Mutating an antibody Fv against a Listeria grayi DUF4176 protein

The target was the DUF4176 domain-containing protein from Listeria grayi: MLTKDALPIGSIVYLKKSLKKIMITGRLIIDSEKEEQVVFDYSGCEYPKGVVDETILAFNQEDITDVRYRGYSDDDEEELIKRMMEWQEEELGLKQQEEASELEL

The starting Fv had these heavy (HC) and light (LC) chains, each numbered sequentially: VH: DVQLQESGPSLVKPSQTLSLTCSVTGDSEDTDYVSWIRKFPGNRLEYMGYVFLYRIKFYNPSLKSRISITRDTSKNQYYLDLNSVTTEDTATYYCANRTARYWGQGTLVTVSA VL: DIVLTQSPATLSVTPGNSVSLSCRASQSVSNRLHWYQQKSHESPRLLIKYANELESGIPSRFSGSGSGTDFTLSINSVETEDFGMYFCQQLNSFPKTFGGGTKLEIK

All structures and binding outcomes described here were computed, and none was measured.

The first variant combined HC Y33→L in CDR-H1 with LC K96→W in CDR-L3, and it scored below the starting design. Neither design could be placed reliably on the target, so there were no contacts to interpret, and the effects of the two mutations could not be separated. The starting design remained the parent.

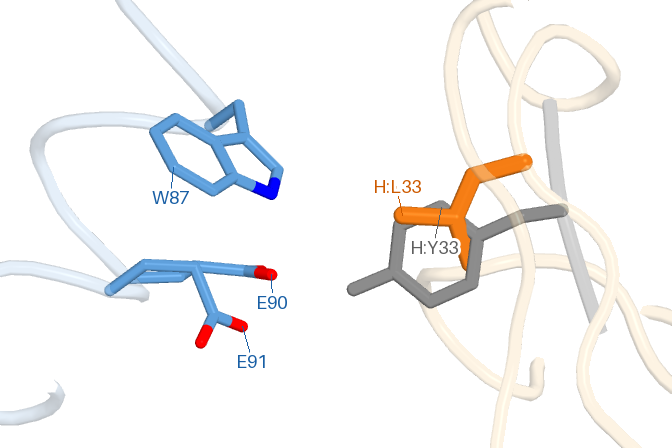
HC Y33→L is shown with target W87, E90 and E91, with the old side chain in gray, the new one in orange and target residues in blue. Only one of the repeated predictions is pictured each time, with dashes for its possible hydrogen bonds; the description keeps to bonds found in a majority of the models.

LC R32→S, in CDR-L1, was computed to be unfavorable. It exchanged a long, positively charged side chain for a small polar one, but the binding geometry was still uncertain and offered no explanation. The arginine stayed.

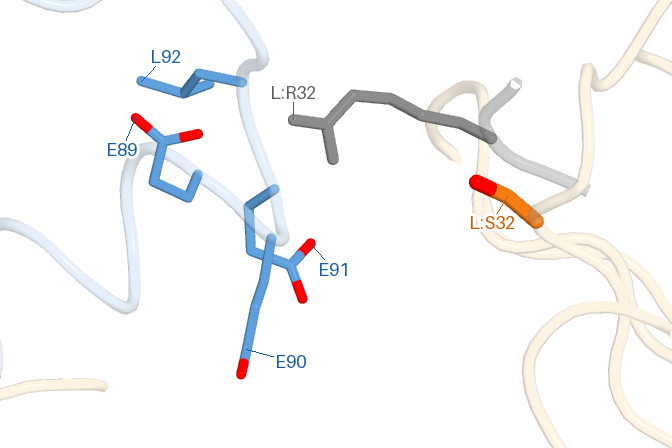
LC R32→S is shown with target E89, E90, E91 and L92.

With HC F58→V in CDR-H2, predicted affinity was higher, and this variant became the parent. The Fv now settled into a defined position, with the valine just grazing target Q37 and W87. Such light contact did not explain the gain, and there was no dependable picture of the phenylalanine for comparison.

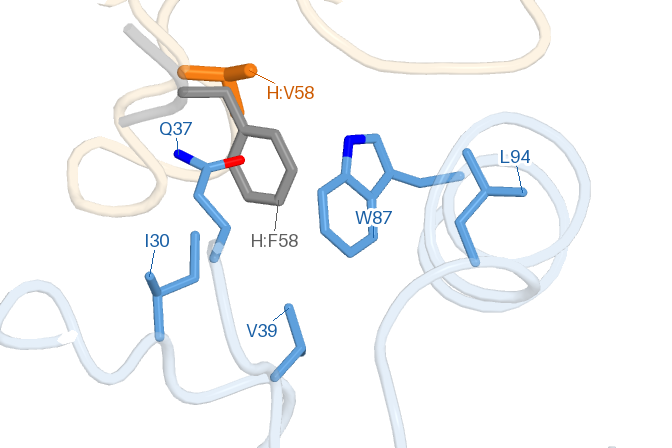
HC F58→V is shown with target I30, Q37, V39, W87 and L94.

LC L91→S, in CDR-L3, scored about level with the parent and was not kept. Leucine and serine each made only glancing contact with target E90, which suggested that little depended on this side chain.

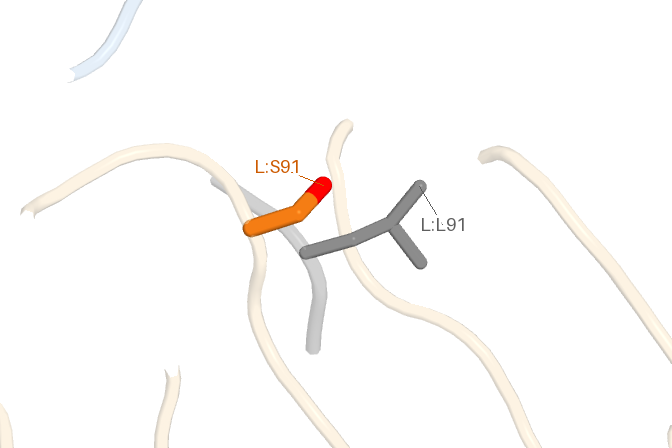
LC L91→S is shown, with no target residue near enough to draw.

Next door, LC N92→V left predicted affinity essentially unchanged. The asparagine had no persistent partner on the target, and the valine only brushed target G93, apparently too lightly to matter. The parent was retained.

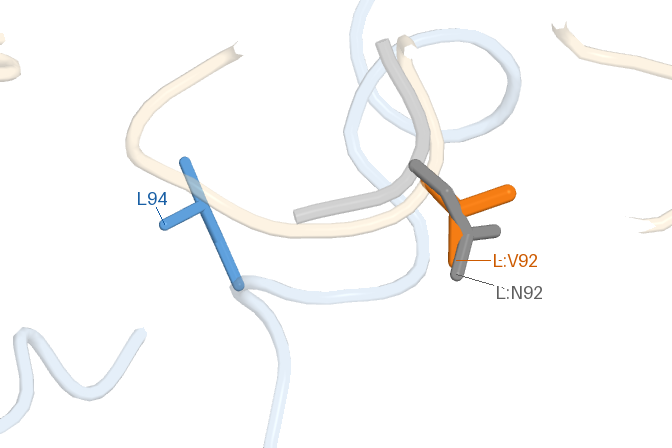
LC N92→V is shown with target L94.

HC F52→V and HC V58→I, made together in CDR-H2, scored far below the parent and were discarded. HC F52 had rested against target W87, with HC V58 at the fringe of target Q37 and W87, whereas the variant had no well-defined placement at all. Losing a broad aromatic surface against the tryptophan was a plausible cause, although the isoleucine could also have contributed.

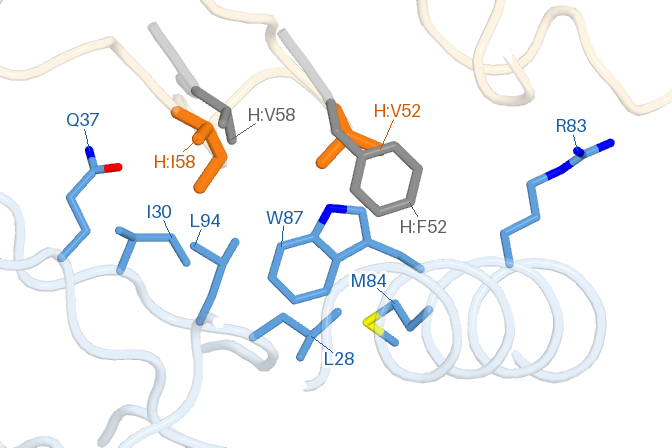
HC F52→V and V58→I are shown with target residues including I30, Q37, M84 and W87.

Another CDR-H2 pair, HC Y54→W and HC R55→Y, was expected to help, and both were carried forward. HC position 54 had no lasting target contact before or after. The new HC Y55 hydrogen-bonded to the backbone of target R27 and L28, as the arginine had, so those bonds did not require a positive charge. HC F52 also gained packing against target M84. Better nonpolar contact along the loop may have accounted for the gain, but neither mutation could be credited alone.

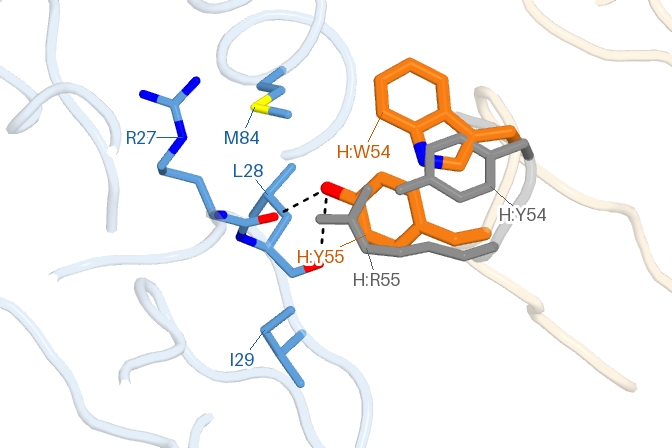
HC Y54→W and R55→Y are shown with target R27, L28, I29 and M84.

HC D32→W, in CDR-H1, was computed to be roughly neutral. The aspartate formed a salt bridge with target R83 but also lay near the like charge of target E86. Tryptophan gave up both the attraction and the repulsion and lay against target R83 instead, a trade that seemed to balance out. The aspartate was kept.

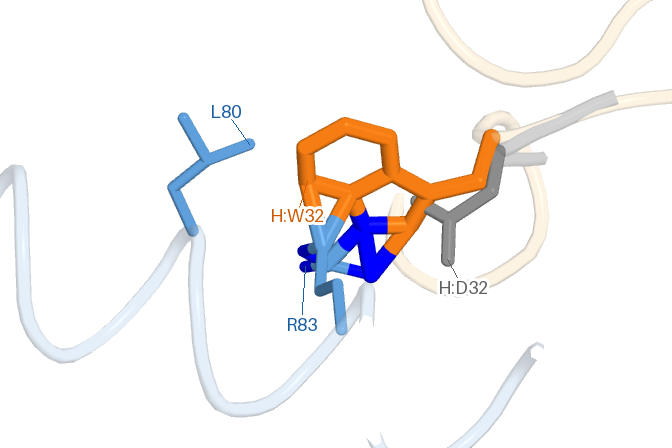
HC D32→W is shown with target L80 and R83.

Predicted affinity hardly moved with LC F94→L in CDR-L3. Both side chains packed against target L94, so an aliphatic group apparently served that hydrophobic contact as well as a ring did. The mutation was not adopted.

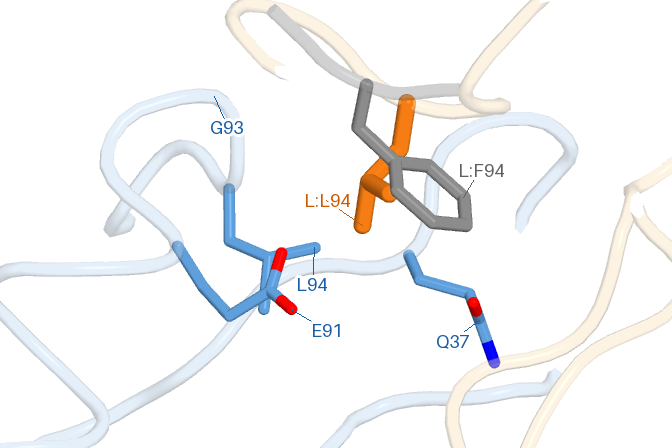
LC F94→L is shown with target Q37, E91, G93 and L94.

HC Y33→L, now on its own, was superior by the score and entered the parent. The tyrosine's hydrogen bond to target E90 gave way to a faint contact between leucine and target W87. Elsewhere, HC R98 in CDR-H3 gained a salt bridge with target E86, while LC F94 lost its packing against target L94. The benefit may therefore have come from a shift across the interface more than from the leucine's own contact. The result cast suspicion on LC K96→W in the first variant, though the parent had changed since then.

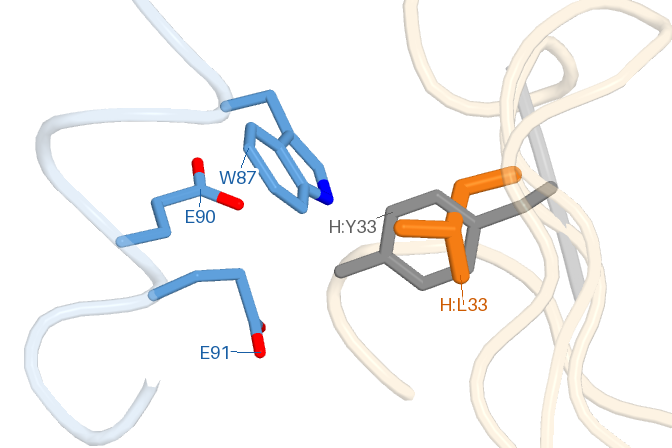
HC Y33→L is shown with target W87, E90 and E91.

The reversion HC V58→F scored about the same as the parent and was set aside. Valine by now packed against target L94, while phenylalanine reached target I30, Q37 and W87 as well. The contacts did not explain why this broader footprint earned nothing. Since valine had earlier scored above phenylalanine, the preference here probably depended on the surrounding sequence.

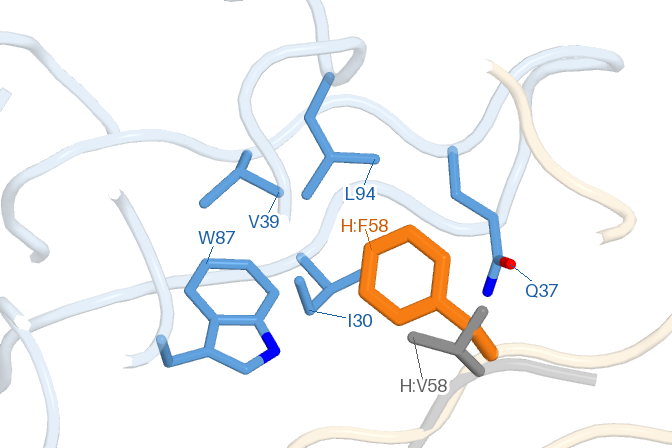
HC V58→F is shown with target I30, Q37, V39, W87 and L94.

HC I56→V with HC V58→L, both in CDR-H2, was computed to be favorable and became the parent. The shorter HC V56 held on to target I30 and W87 but no longer reached target L28, while the longer HC L58 kept target L94 and added I30 and Q37. Hydrogen bonds were lost between HC Y55 and the target L28 backbone, and between the HC K57 backbone and target Q37. The new aliphatic pair may have fitted around target I30 well enough to outweigh those losses, though each mutation's share was unknown.

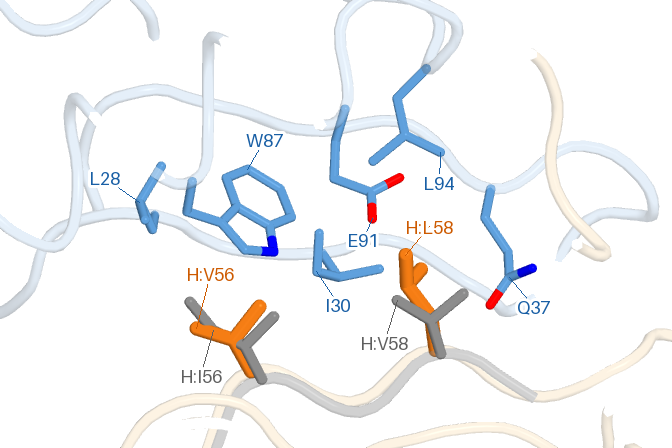
HC I56→V and V58→L are shown with target L28, I30, Q37, W87, E91 and L94.

In CDR-L1, LC R32→Y was expected to hurt and was dropped. The arginine hydrogen-bonded to the backbone of target E89 and E90, at the end of a helix, where exposed carbonyls generally suit a positive donor. Tyrosine only skimmed target E89 and L92, and HC K64 also lost a hydrogen bond to the backbone of target S32. Together with the earlier serine result, this suggested that the arginine's reach and charge were useful.

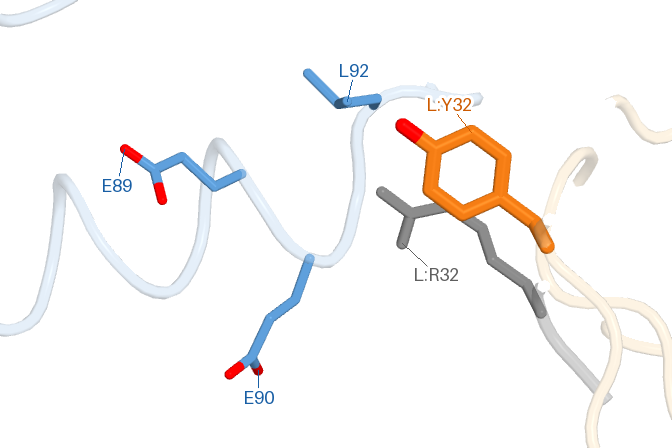
LC R32→Y is shown with target E89, E90 and L92.

HC Y55→W, in CDR-H2, scored above the parent and was kept. The tyrosine had hydrogen-bonded to the target R27 backbone and leaned on target M84. Tryptophan bonded to the backbone of both target R27 and L28 and packed against target L80. Around it, HC V56 gained contact with target L28, while HC L53 lost its packing with target M84 and HC W54 its packing with target L80. The indole, a large nonpolar face with a hydrogen-bond donor, seemed well suited to a patch where backbone lay open beside hydrophobic side chains.

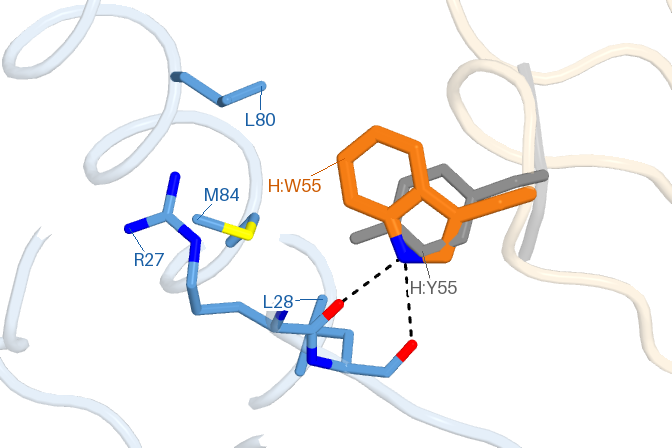
HC Y55→W is shown with target R27, L28, L80 and M84.

LC N92→Y, in CDR-L3, made no appreciable difference to predicted affinity and was not kept. Both residues had only marginal contact with target G93, much as valine had at this position.

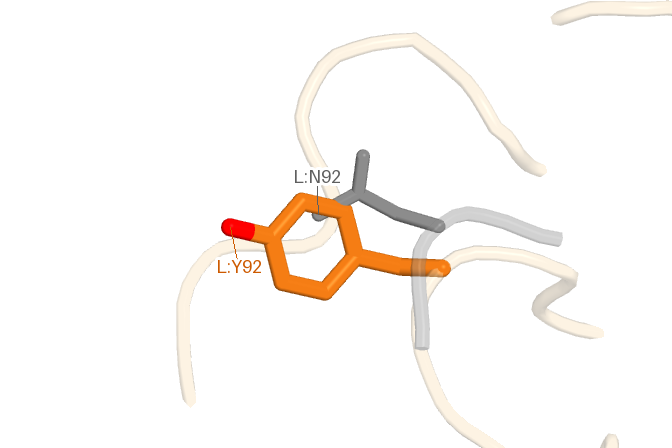
LC N92→Y is shown, with no target residue near enough to draw.

The best design thus carried HC Y33→L, Y54→W, R55→W, I56→V and F58→L, with the LC unchanged. It scored far above the start, and its interface was predicted with confidence.

Its sequence was: VH: DVQLQESGPSLVKPSQTLSLTCSVTGDSEDTDLVSWIRKFPGNRLEYMGYVFLWWVKLYNPSLKSRISITRDTSKNQYYLDLNSVTTEDTATYYCANRTARYWGQGTLVTVSA VL: DIVLTQSPATLSVTPGNSVSLSCRASQSVSNRLHWYQQKSHESPRLLIKYANELESGIPSRFSGSGSGTDFTLSINSVETEDFGMYFCQQLNSFPKTFGGGTKLEIK

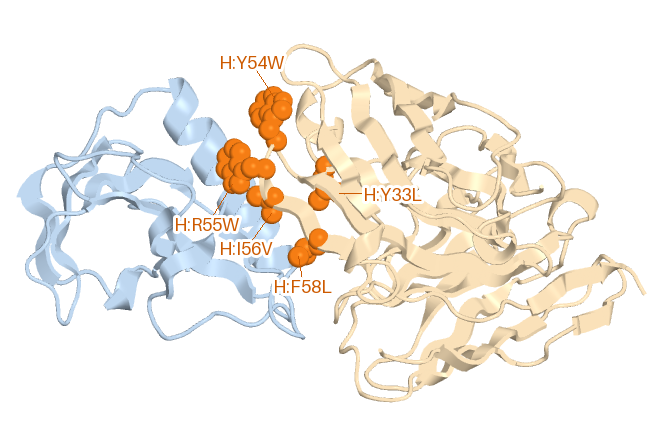
The whole final complex is shown with the target in pale blue, the binder in pale orange and the side chains that differ from the start as orange spheres.

The predictions favored a largely hydrophobic CDR-H2 covering target L80, M84 and W87 on the helix and the neighboring target L28, I30 and L94. That meant an aromatic HC F52 against target R83, M84 and W87, a tryptophan at HC 55 to pack and bond to the backbone, and aliphatic side chains at HC 53, 56 and 58. Nearby, leucine was preferred to tyrosine at HC 33.

Polar contacts completed the modelled interface. LC R32 bonded to the helix end, HC R98 finished in a salt bridge with target E90, and LC K96 paired with target E91. HC Y50 hydrogen-bonded to target W87 and E91, and the HC Y59 backbone to target Q37. Of these, only LC R32 was mutated alone, and a possible repulsion between HC E29 and target E79 and E86 went untested. The predictions argued against replacing LC R32 and, on the weaker evidence of paired mutations, against shrinking HC F52 or removing the charge of LC K96. They showed no benefit from the substitutions tried at HC 32 or at LC 91, 92 and 94.